# Editing an antibody Fv against 4-oxalocrotonate tautomerase

The starting design is an antibody Fv whose heavy (VH) and light (VL) variable domains sit against helices and loops of the bacterial enzyme 4-oxalocrotonate tautomerase. All structures and outcomes here are computed predictions, untested by experiment. Residues are numbered sequentially along each chain, not by an antibody scheme.

Target: MPFVNIRIVKEVIAADPAGKKADIAKKVTAAIMDATGLSNDDVWVVFEEVNARDWYVGGTDVETLRKG

Starting design: VH: DVQLKQSGSSLVQPSQSLSVTCTVSGFSLTDYSVHWVRQSPGKGLEWLGVIFAGGRLLYNAAFISRLSITKDNSKSQVFFKMNSLQARDTAIYYCARESISRFFFIRIDYWGQGTSVTVSS VL: DIQVTQTPSSLSASLGGKVTITCKTSQDIENYVAWYQHKPGKGPRLLIHYTDFLEPGIPSRFSGSGSGRDYSFSISNLEPEDIATYYCLQYHDGFTFGGGTKLEIK

A model of the two together, with the target as the first chain:
Amino acid sequence: MPFVNIRIVKEVIAADPAGKKADIAKKVTAAIMDATGLSNDDVWVVFEEVNARDWYVGGTDVETLRKG
Amino acid sequence: DVQLKQSGSSLVQPSQSLSVTCTVSGFSLTDYSVHWVRQSPGKGLEWLGVIFAGGRLLYNAAFISRLSITKDNSKSQVFFKMNSLQARDTAIYYCARESISRFFFIRIDYWGQGTSVTVSS
Amino acid sequence: DIQVTQTPSSLSASLGGKVTITCKTSQDIENYVAWYQHKPGKGPRLLIHYTDFLEPGIPSRFSGSGSGRDYSFSISNLEPEDIATYYCLQYHDGFTFGGGTKLEIK
């Protein structure tokens, strides 16, 4: 069964974390169903929220990159 | 140039509906979310709702029963409708753009000129 | 719903002075707070987002700070153009403006 693991910086889903995750999960599930013919229950989506200070790009965390 | 231009001022009878059109330029409604906010003499700024770039809606719970936000991406227009207006709904109504800057800053940065709405007593 | 209490509701201060406005929230908002300036006849203007990040073009005499449930906004070296109503906005869960602070300069 397809397993989708989504890591996301928490601010991207700010203001509506539960609603935004539900919407993403629904659309990702629909995309996989459309492409493969699998049923709704065959697609699993898991979110892992990450703080900007724990997200690094080229050795520098996103909180630091936001300042520059 | 980013601009949000709103339809003009309205005088509304009690219990009737308000409609405001926000026409945007300098950006696409498929890429940016649009918020509605009002300013009333008694409460200052009050957030009403948002239509996200993908079309999903989030409304202030106090208004959800009377509020409808829709858009037409091809016309670059966002439509605000509020039903059952009363005197307390007299306010200036604004549309505003939400953007996400590089590295995921969420900002409500550009605002329309405002639409003054008066509900006669 | 997240409750936002902004104090004071009005301020009177001298040119060149400093003022501080506070917003307290009913729960931890993880620094998801913005500050707006609102003048009559114009749309609100974003000054600061994510607690202390100044918008481009905003003078450094505007500043923000805070964490958890307690956030502050300050204007130093007050100028006549700073006469306005100021609002905080929490955007951690939903969107909630503070009640506003009218600033007057004597």
């Amino acid at each position: 069964m397809p397993f989708v693991n989504i890591r996301i910086v928490k601010e991207v889903i700010a203001a509506d974390p539960a609603g935004k995750k539900a919407d993403i999960a629904k659309k990702v599930t629909a995309a996989i169903m459309d492409a493969t013919g699998l049923s709704n229950d065959d697609v699993w989506v898991v979110f892992e929220e990450v703080n900007a200070r724990d997200w690094y790009v080229g050795g520098t965390d996103v909180e630091t990159l936001r300042k520059g | 140039d980013v601009q949000l231009k709103q339809s003009g001022s309205s005088l509304v009878q009690p219990s009737q509906s308000l409609s405001v059109t926000c026409t945007v330029s300098g950006f696409s409604l498929t890429d940016y979310s649009v918020h509605w906010v009002r300013q009333s003499p008694g409460k200052g700024l009050e957030w009403l709702g948002v239509i996200f770039a993908g079309g999903r809606l989030l409304y202030n719970a106090a208004f959800i029963s009377r509020l409808s936000i829709t858009k037409d991406n091809s016309k670059s227009q966002v439509f605000f409708k509020m039903n059952s207006l009363q005197a307390r709904d007299t306010a200036i109504y604004y549309c505003a753009r939400e953007s996400i800057s590089r590295f995921f800053f969420i900002r409500i940065d550009y605002w329309g000129q405002g639409t003054s709405v008066t509900v006669s007593s | 719903d997240i409750q936002v209490t902004q104090t004071p509701s009005s301020l009177s201060a001298s040119l060149g002075g400093k003022v501080t406005i506070t917003c307290k929230t009913s729960q931890d908002i993880e620094n998801y707070v913005a500050w707006y300036q609102h003048k009559p006849g114009k749309g609100p203007r974003l000054l600061i987002h994510y607690t202390d990040f100044l918008e481009p073009g905003i003078p450094s005499r505007f500043s923000g700070s805070g964490s958890g449930r307690d956030y502050s906004f300050s204007i130093s070296n007050l100028e006549p153009e700073d006469i306005a109503t100021y609002y905080c906005l929490q955007y951690h869960d939903g969107f909630t403006f503070g009640g506003g602070t009218k600033l007057e300069i004597k």

CDR-H3 supplies a hydrophobic surface: VH F104 rests on target V9, V12 and V62, VH I106 on E11 and V12, VH F103 on L65 and R66, and VH F105 on R66. In CDR-H2, VH F52 lies against target K20, and VH R56 forms salt bridges with target D16 and D23. CDR-L3 hydrogen-bonds to target A15, backbone to backbone, while VL E30 pairs with target K10. Each step is compared with the baseline, the best design up to that point.

## Step 1

When VH R56->L, VL E30->D and VL F95->Y are introduced, the complex is predicted to be weaker. The variant cannot be placed reliably, so its contacts are unknown. Leucine cannot form the salt bridges of VH R56 with target D16 and D23, and aspartate has less reach toward target K10, but neither edit is isolated. The baseline stays.

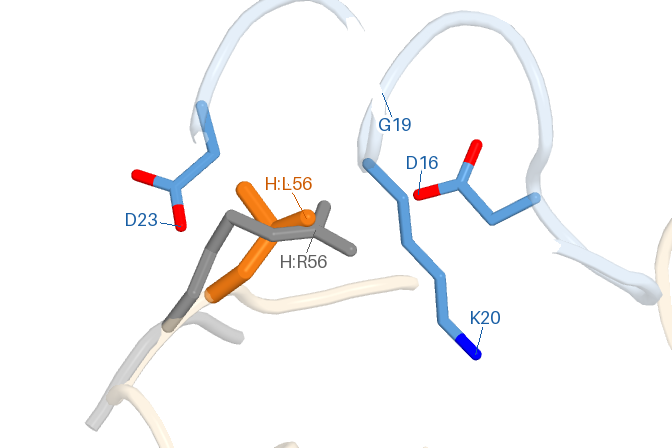
VH R56->L near target D16, G19, K20 and D23, with the old side chain gray, the new one orange and target residues blue. Only one of the repeated predictions is pictured each time, with dashes for its possible hydrogen bonds; only those that persist from model to model count as bonds in the text.

## Step 2

When it comes to VL F95->Y alone, predicted binding stays about where it was. Either ring in this CDR-L3 position rests on target A15, and the added hydroxyl finds no partner. The edit is not kept.

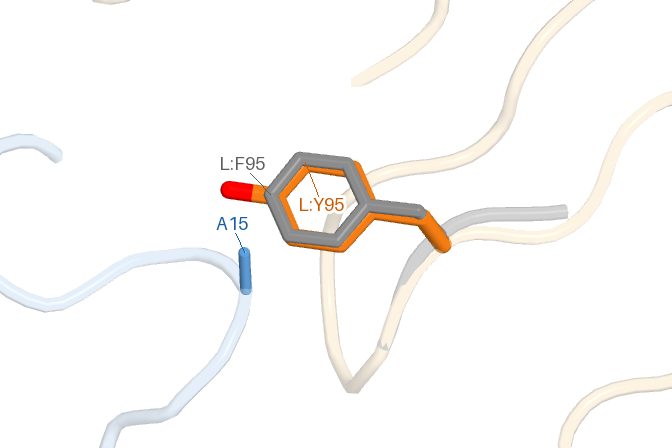
VL F95->Y beside target A15.

## Step 3

For the variant with VH R56->M, VL E30->D and VL Y50->W, predicted binding deteriorates. No dependable pose emerges. As in step 1, the arginine's charge is removed and the acid facing target K10 is shortened. Tryptophan also adds bulk where VL Y50 only grazed target E11, E63 and R66. The cause is unresolved, and the baseline stands.

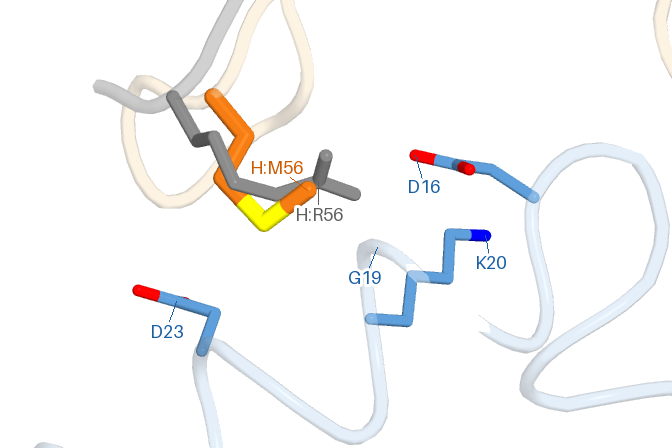
VH R56->M near target D16, G19, K20 and D23.

## Step 4

Taking VH S33->D, VH F105->N, VL Y50->H and VL D93->N together, the prediction is, in a word, better. VH N105 adds hydrogen bonds to the side chain and backbone of target R66, and VL H50 now bonds to and lies against that arginine. VH D33 and VL N93 make little or no contact.

The polar contacts may outweigh what is lost: the backbone hydrogen bond between VH F103 and target R66, and the packing of VH R56 on target K20 and VH I106 on target E11. All four edits enter the baseline.

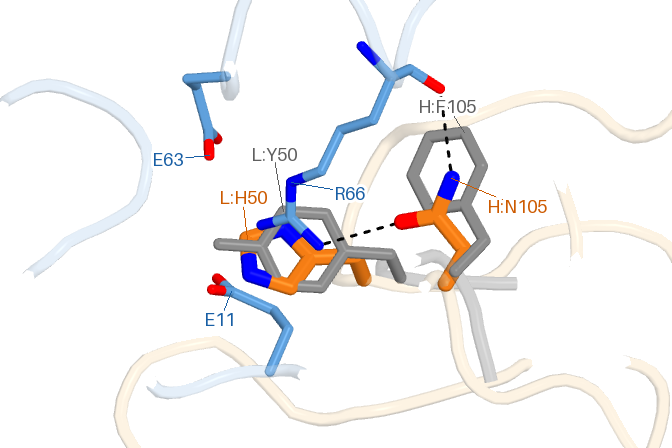
VL Y50->H and VH F105->N with target E11, E63 and R66.

## Step 5

When VH F52->Y, VL E30->D, VL Y32->A and VL H92->Q are introduced, the modelled complex is about as tight as before. VH Y52 gains a hydrogen bond to target D16 and packing on K20, and VL H50 gains a bond to target E63. VL A32, however, gives up the ring's contact with target E11 and A14, so gains and losses may cancel. VL D30 keeps the salt bridge to target K10, and VL Q92 the backbone bond to target A15. None is kept.

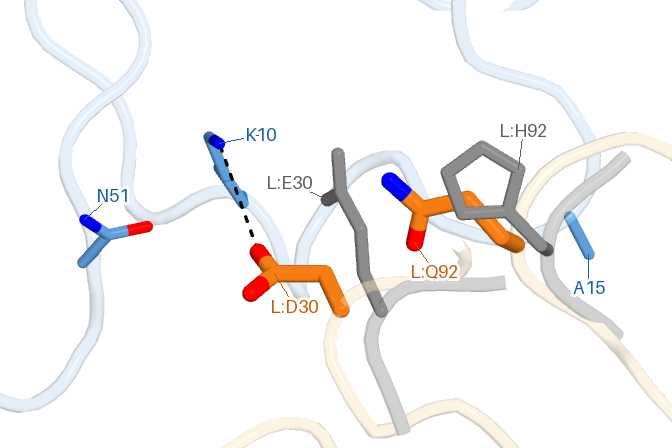
VL H92->Q and VL E30->D with target K10, A15 and N51.

## Step 6

As for VH F103->N, predicted binding gets worse. The phenylalanine covered target L65 and R66, whereas the small, polar asparagine only brushes R66. Added contact between VH F104 and target V62 does not compensate. This isolated edit suggests that the helix needs a large nonpolar partner, and the baseline retains phenylalanine.

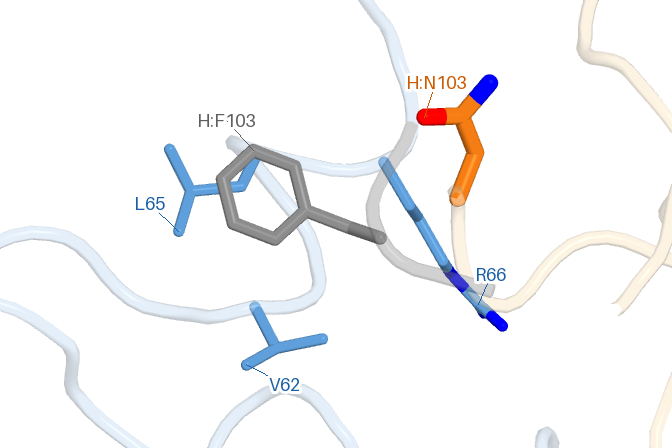
VH F103->N facing target V62, L65 and R66.

## Step 7

For the VL N93->D variant, predicted binding persists essentially unchanged. Amide and acid alike merely graze target A15, so charge here seems to matter little. The baseline is unaltered.

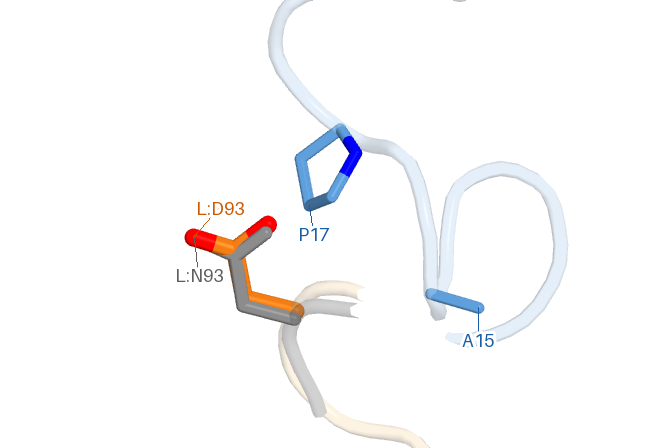
VL N93->D near target A15 and P17.

## Step 8

For VH F52->Y, VH N105->F and VL N93->D together, the one-word forecast is better. VH Y52 again donates to or accepts from target D16 a hydrogen bond, and extends its packing to K20. VH F105 gives up the asparagine's bonds but still lies on target R66. VH F103 recovers its backbone bond with that arginine, VH I106 returns to target E11, and VL Y91 gains a hydrogen bond to E11.

Since VL N93->D was neutral alone, the VH edits are the likelier source, though they are not separated. All three are carried forward.

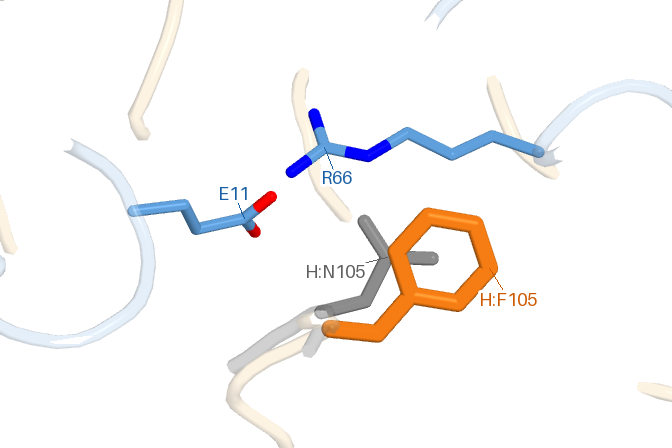
VH N105->F with target E11 and R66.

## Step 9

When VH R56->L is introduced alone, the complex is predicted to be tighter. The arginine bridged to target D16 and touched G19 and D23. Leucine instead lies along the helix at target A22, D23 and K26, with a backbone hydrogen bond to D23. VH T30 gains a backbone bond with target K27, and VH D33 pairs with target K20, though it also approaches the like charge of D23.

VH I106 loses target A14, and VL H92 its bond to target A15, but the new seating on the helix appears to be worth more. The same edit fared differently in step 1, with other companions and an earlier baseline. Here it is adopted.

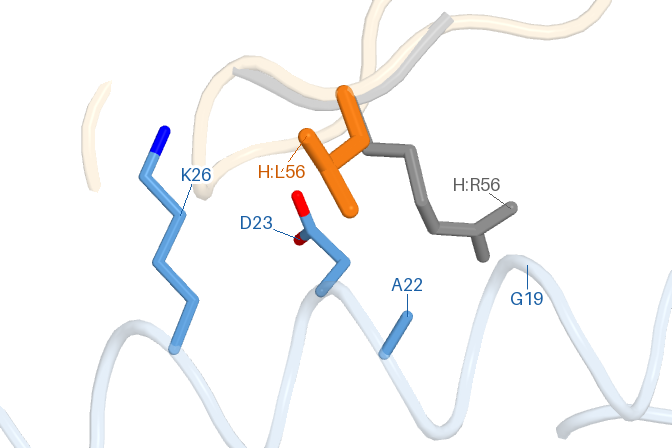
VH R56->L with target G19, A22, D23 and K26, the old binder laid onto the new pose.

## Step 10

Turning to VH G55->L, VH I100->S, VH F103->L and VL G94->S, predicted binding gets far worse. The variant has no trustworthy placement. The two glycines made backbone bonds with target D23 and A15, respectively, and side chains may crowd those approaches. The other edits shrink nonpolar groups covering target V12, L65 and R66. Any could be responsible, and all are dropped.

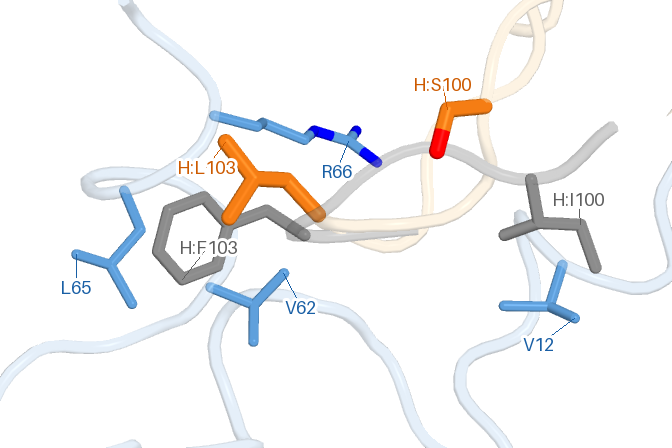
VH F103->L and VH I100->S with target V12, V62, L65 and R66.

## Step 11

For the variant with VH G54->S and VL F53->I, predicted binding deteriorates sharply. Its position on the target is uncertain. VH G54 made backbone bonds with target D23 and K26, perhaps in a conformation that suits glycine, and VL F53 laid a flat ring against target R66 and K67. The two effects cannot be separated, and the baseline holds.

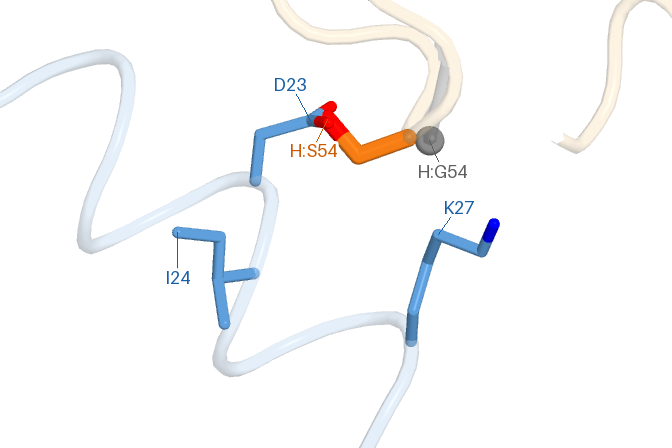
VH G54->S near target D23, I24 and K27, the variant laid onto the earlier design's pose.

## Step 12

Summed up in a word, the prediction for VL F95->Y on this baseline is better. Both rings rest on target A15, so the contacts do not explain the gain. The edit was neutral in step 2, which suggests that its value depends on the surrounding design. It joins the baseline.

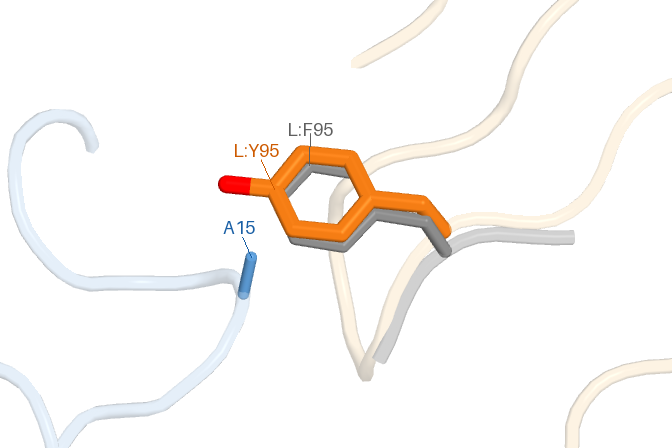
VL F95->Y next to target A15.

## Step 13

When VH F103->M and VL Y32->R are introduced, the modelled complex is weaker. Methionine preserves the packing on target L65 and R66 and the backbone bond. VL R32 still touches target A14 but trades packing on E11 for a salt bridge, and VL H50 also stops packing on E11. Flexible chains may be poorer substitutes for these rings, even with an added charge pair. Neither edit is kept.

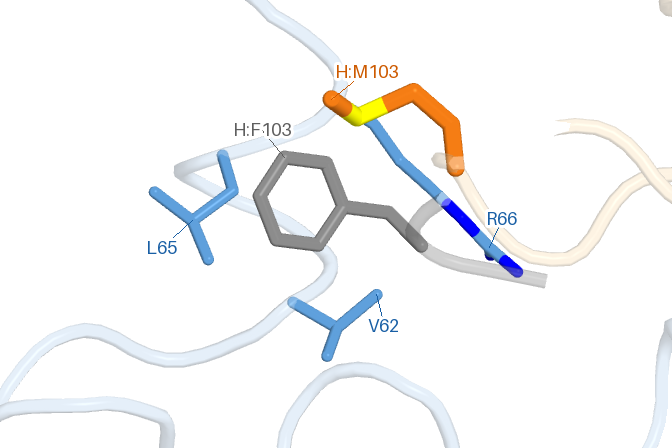
VH F103->M against target V62, L65 and R66.

## Step 14

With VH T30->D, VH L56->T, VH F105->D and VL G94->V, predicted binding gets worse. VH D30 and VL V94 retain their backbone bonds with target K27 and A15. VH T56 adds a hydrogen bond to target D23 but leaves A22. VH D105 forms a salt bridge with target R66, while VH F103 loses its backbone bond there. The new polar contacts apparently fail to repay these losses, and the baseline remains.

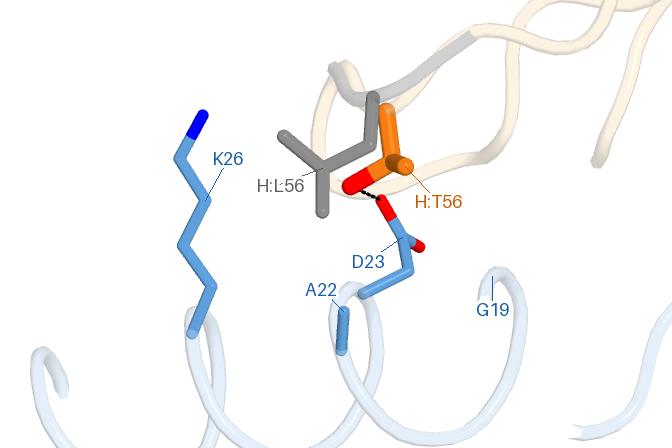
VH L56->T with target G19, A22, D23 and K26.

## Step 15

For the variant with VL H50->Y and VL H92->Y, predicted binding improves. VL Y50 bonds to and rests on target E11, as the histidine did, and VL Y92 only skims target A15. The gain may be indirect: VH I106 and VL Y91 now pack on target A14, and VH E98 replaces VH D33 as the partner of target K20. Both edits are adopted.

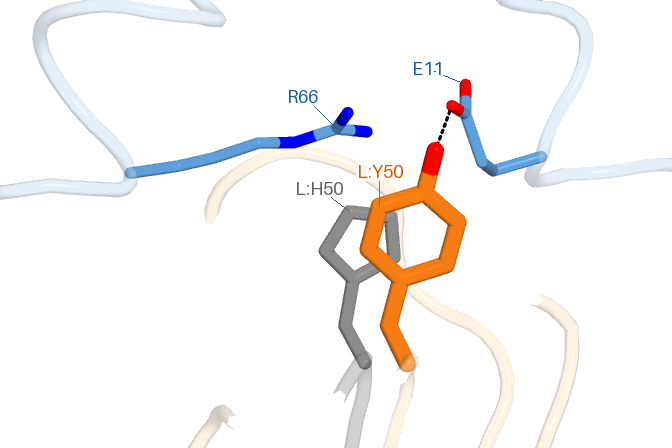
VL H50->Y with target E11 and R66.

## Step 16

For VL E30->D with VL E55->Q, the prediction is, in short, far worse. No reliable pose is found. VL E30 paired with target K10, whereas VL E55 had no lasting contact. The shorter acid is a suspect, but it kept that salt bridge in step 5, so reach alone does not explain the result. The baseline stays.

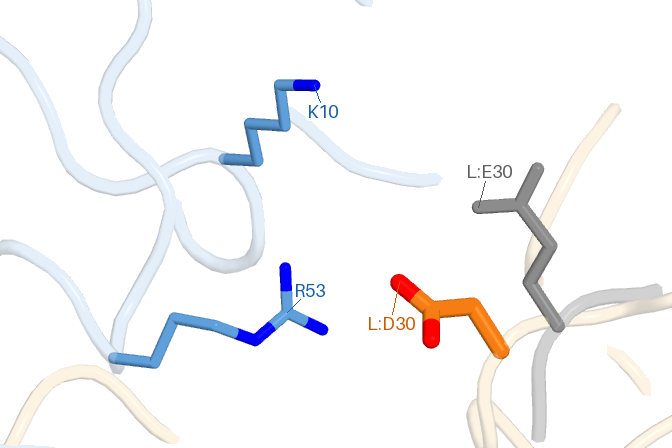
VL E30->D near target K10 and R53.

## Step 17

When VH S101->D, VH F103->W, VL N31->K and VL E55->Q are introduced, the complex is predicted to be tighter. Tryptophan keeps the contacts with target L65 and R66, including the backbone bond, and extends to V62. The other positions have no persistent target contact before or after. The larger ring is a plausible explanation, consistent with step 6, but is not tested alone. All four edits enter the baseline.

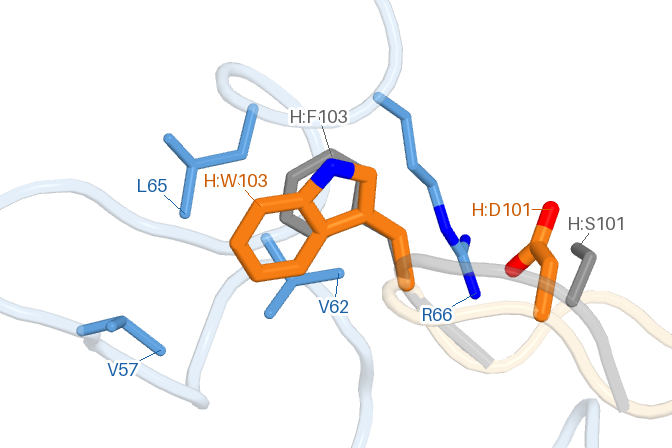
VH F103->W and VH S101->D with target V57, V62, L65 and R66.

## Step 18

When it comes to VH Y52->W, VH I100->V and VL Y32->Q, predicted binding gets far worse. The variant cannot be positioned with any certainty. Tryptophan lacks the hydroxyl for target D16 and may be too bulky against G19, K20 and D23. Valine offers target V12 less surface, and glutamine removes the ring over target E11 and A14. These possibilities are not distinguished, and none of the edits is kept.

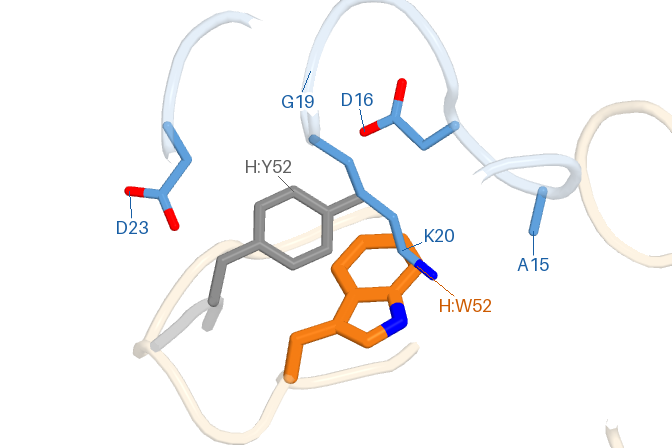
VH Y52->W with target A15, D16, G19, K20 and D23.

## The final design and what the target favors

The best design comes from step 17. Its interface is modelled with confidence, and its predicted binding is far better than that of the start. It carries VH S33->D, F52->Y, R56->L, S101->D and F103->W, and VL N31->K, E55->Q, H92->Y and F95->Y.

Final design: VH: DVQLKQSGSSLVQPSQSLSVTCTVSGFSLTDYDVHWVRQSPGKGLEWLGVIYAGGLLLYNAAFISRLSITKDNSKSQVFFKMNSLQARDTAIYYCARESIDRWFFIRIDYWGQGTSVTVSS VL: DIQVTQTPSSLSASLGGKVTITCKTSQDIEKYVAWYQHKPGKGPRLLIHYTDFLQPGIPSRFSGSGSGRDYSFSISNLEPEDIATYYCLQYYDGYTFGGGTKLEIK

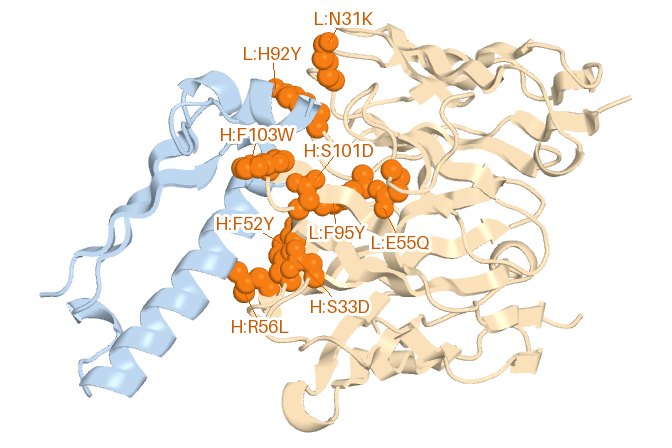
The whole final complex, with the target pale blue, the binder pale orange and side chains that differ from the start as orange spheres.

The predictions favor large nonpolar side chains in CDR-H3. VH W103 covers target V62, L65 and R66, and VH F104 covers target V9, V12, W55 and V62. VH I100 and I106 meet target V12, while VH F105 and VL F53 lie against target R66.

Along target D16 to K27, they favor a close fit from CDR-H2: tyrosine at VH 52 bonding to D16, glycines at VH 54 and 55 making backbone bonds, and leucine at VH 56 against the helix. Target K20 takes a salt bridge from VH E98 and a hydrogen bond from VL Y95. Around target E11, A14 and A15, the preferred arrangement uses tyrosines at VL 32, 50, 91 and 95, with backbone bonds from VL Y91 and G94 to A15.

The clearest thing to avoid is a small polar residue at VH 103. Evidence from combined edits also argues against replacing the CDR-H2 glycines, shrinking VH I100, or trading packing for salt bridges to target E11 or R66. A charged target residue does not always call for an opposite charge, and the predicted value of an edit can change as the rest of the interface changes.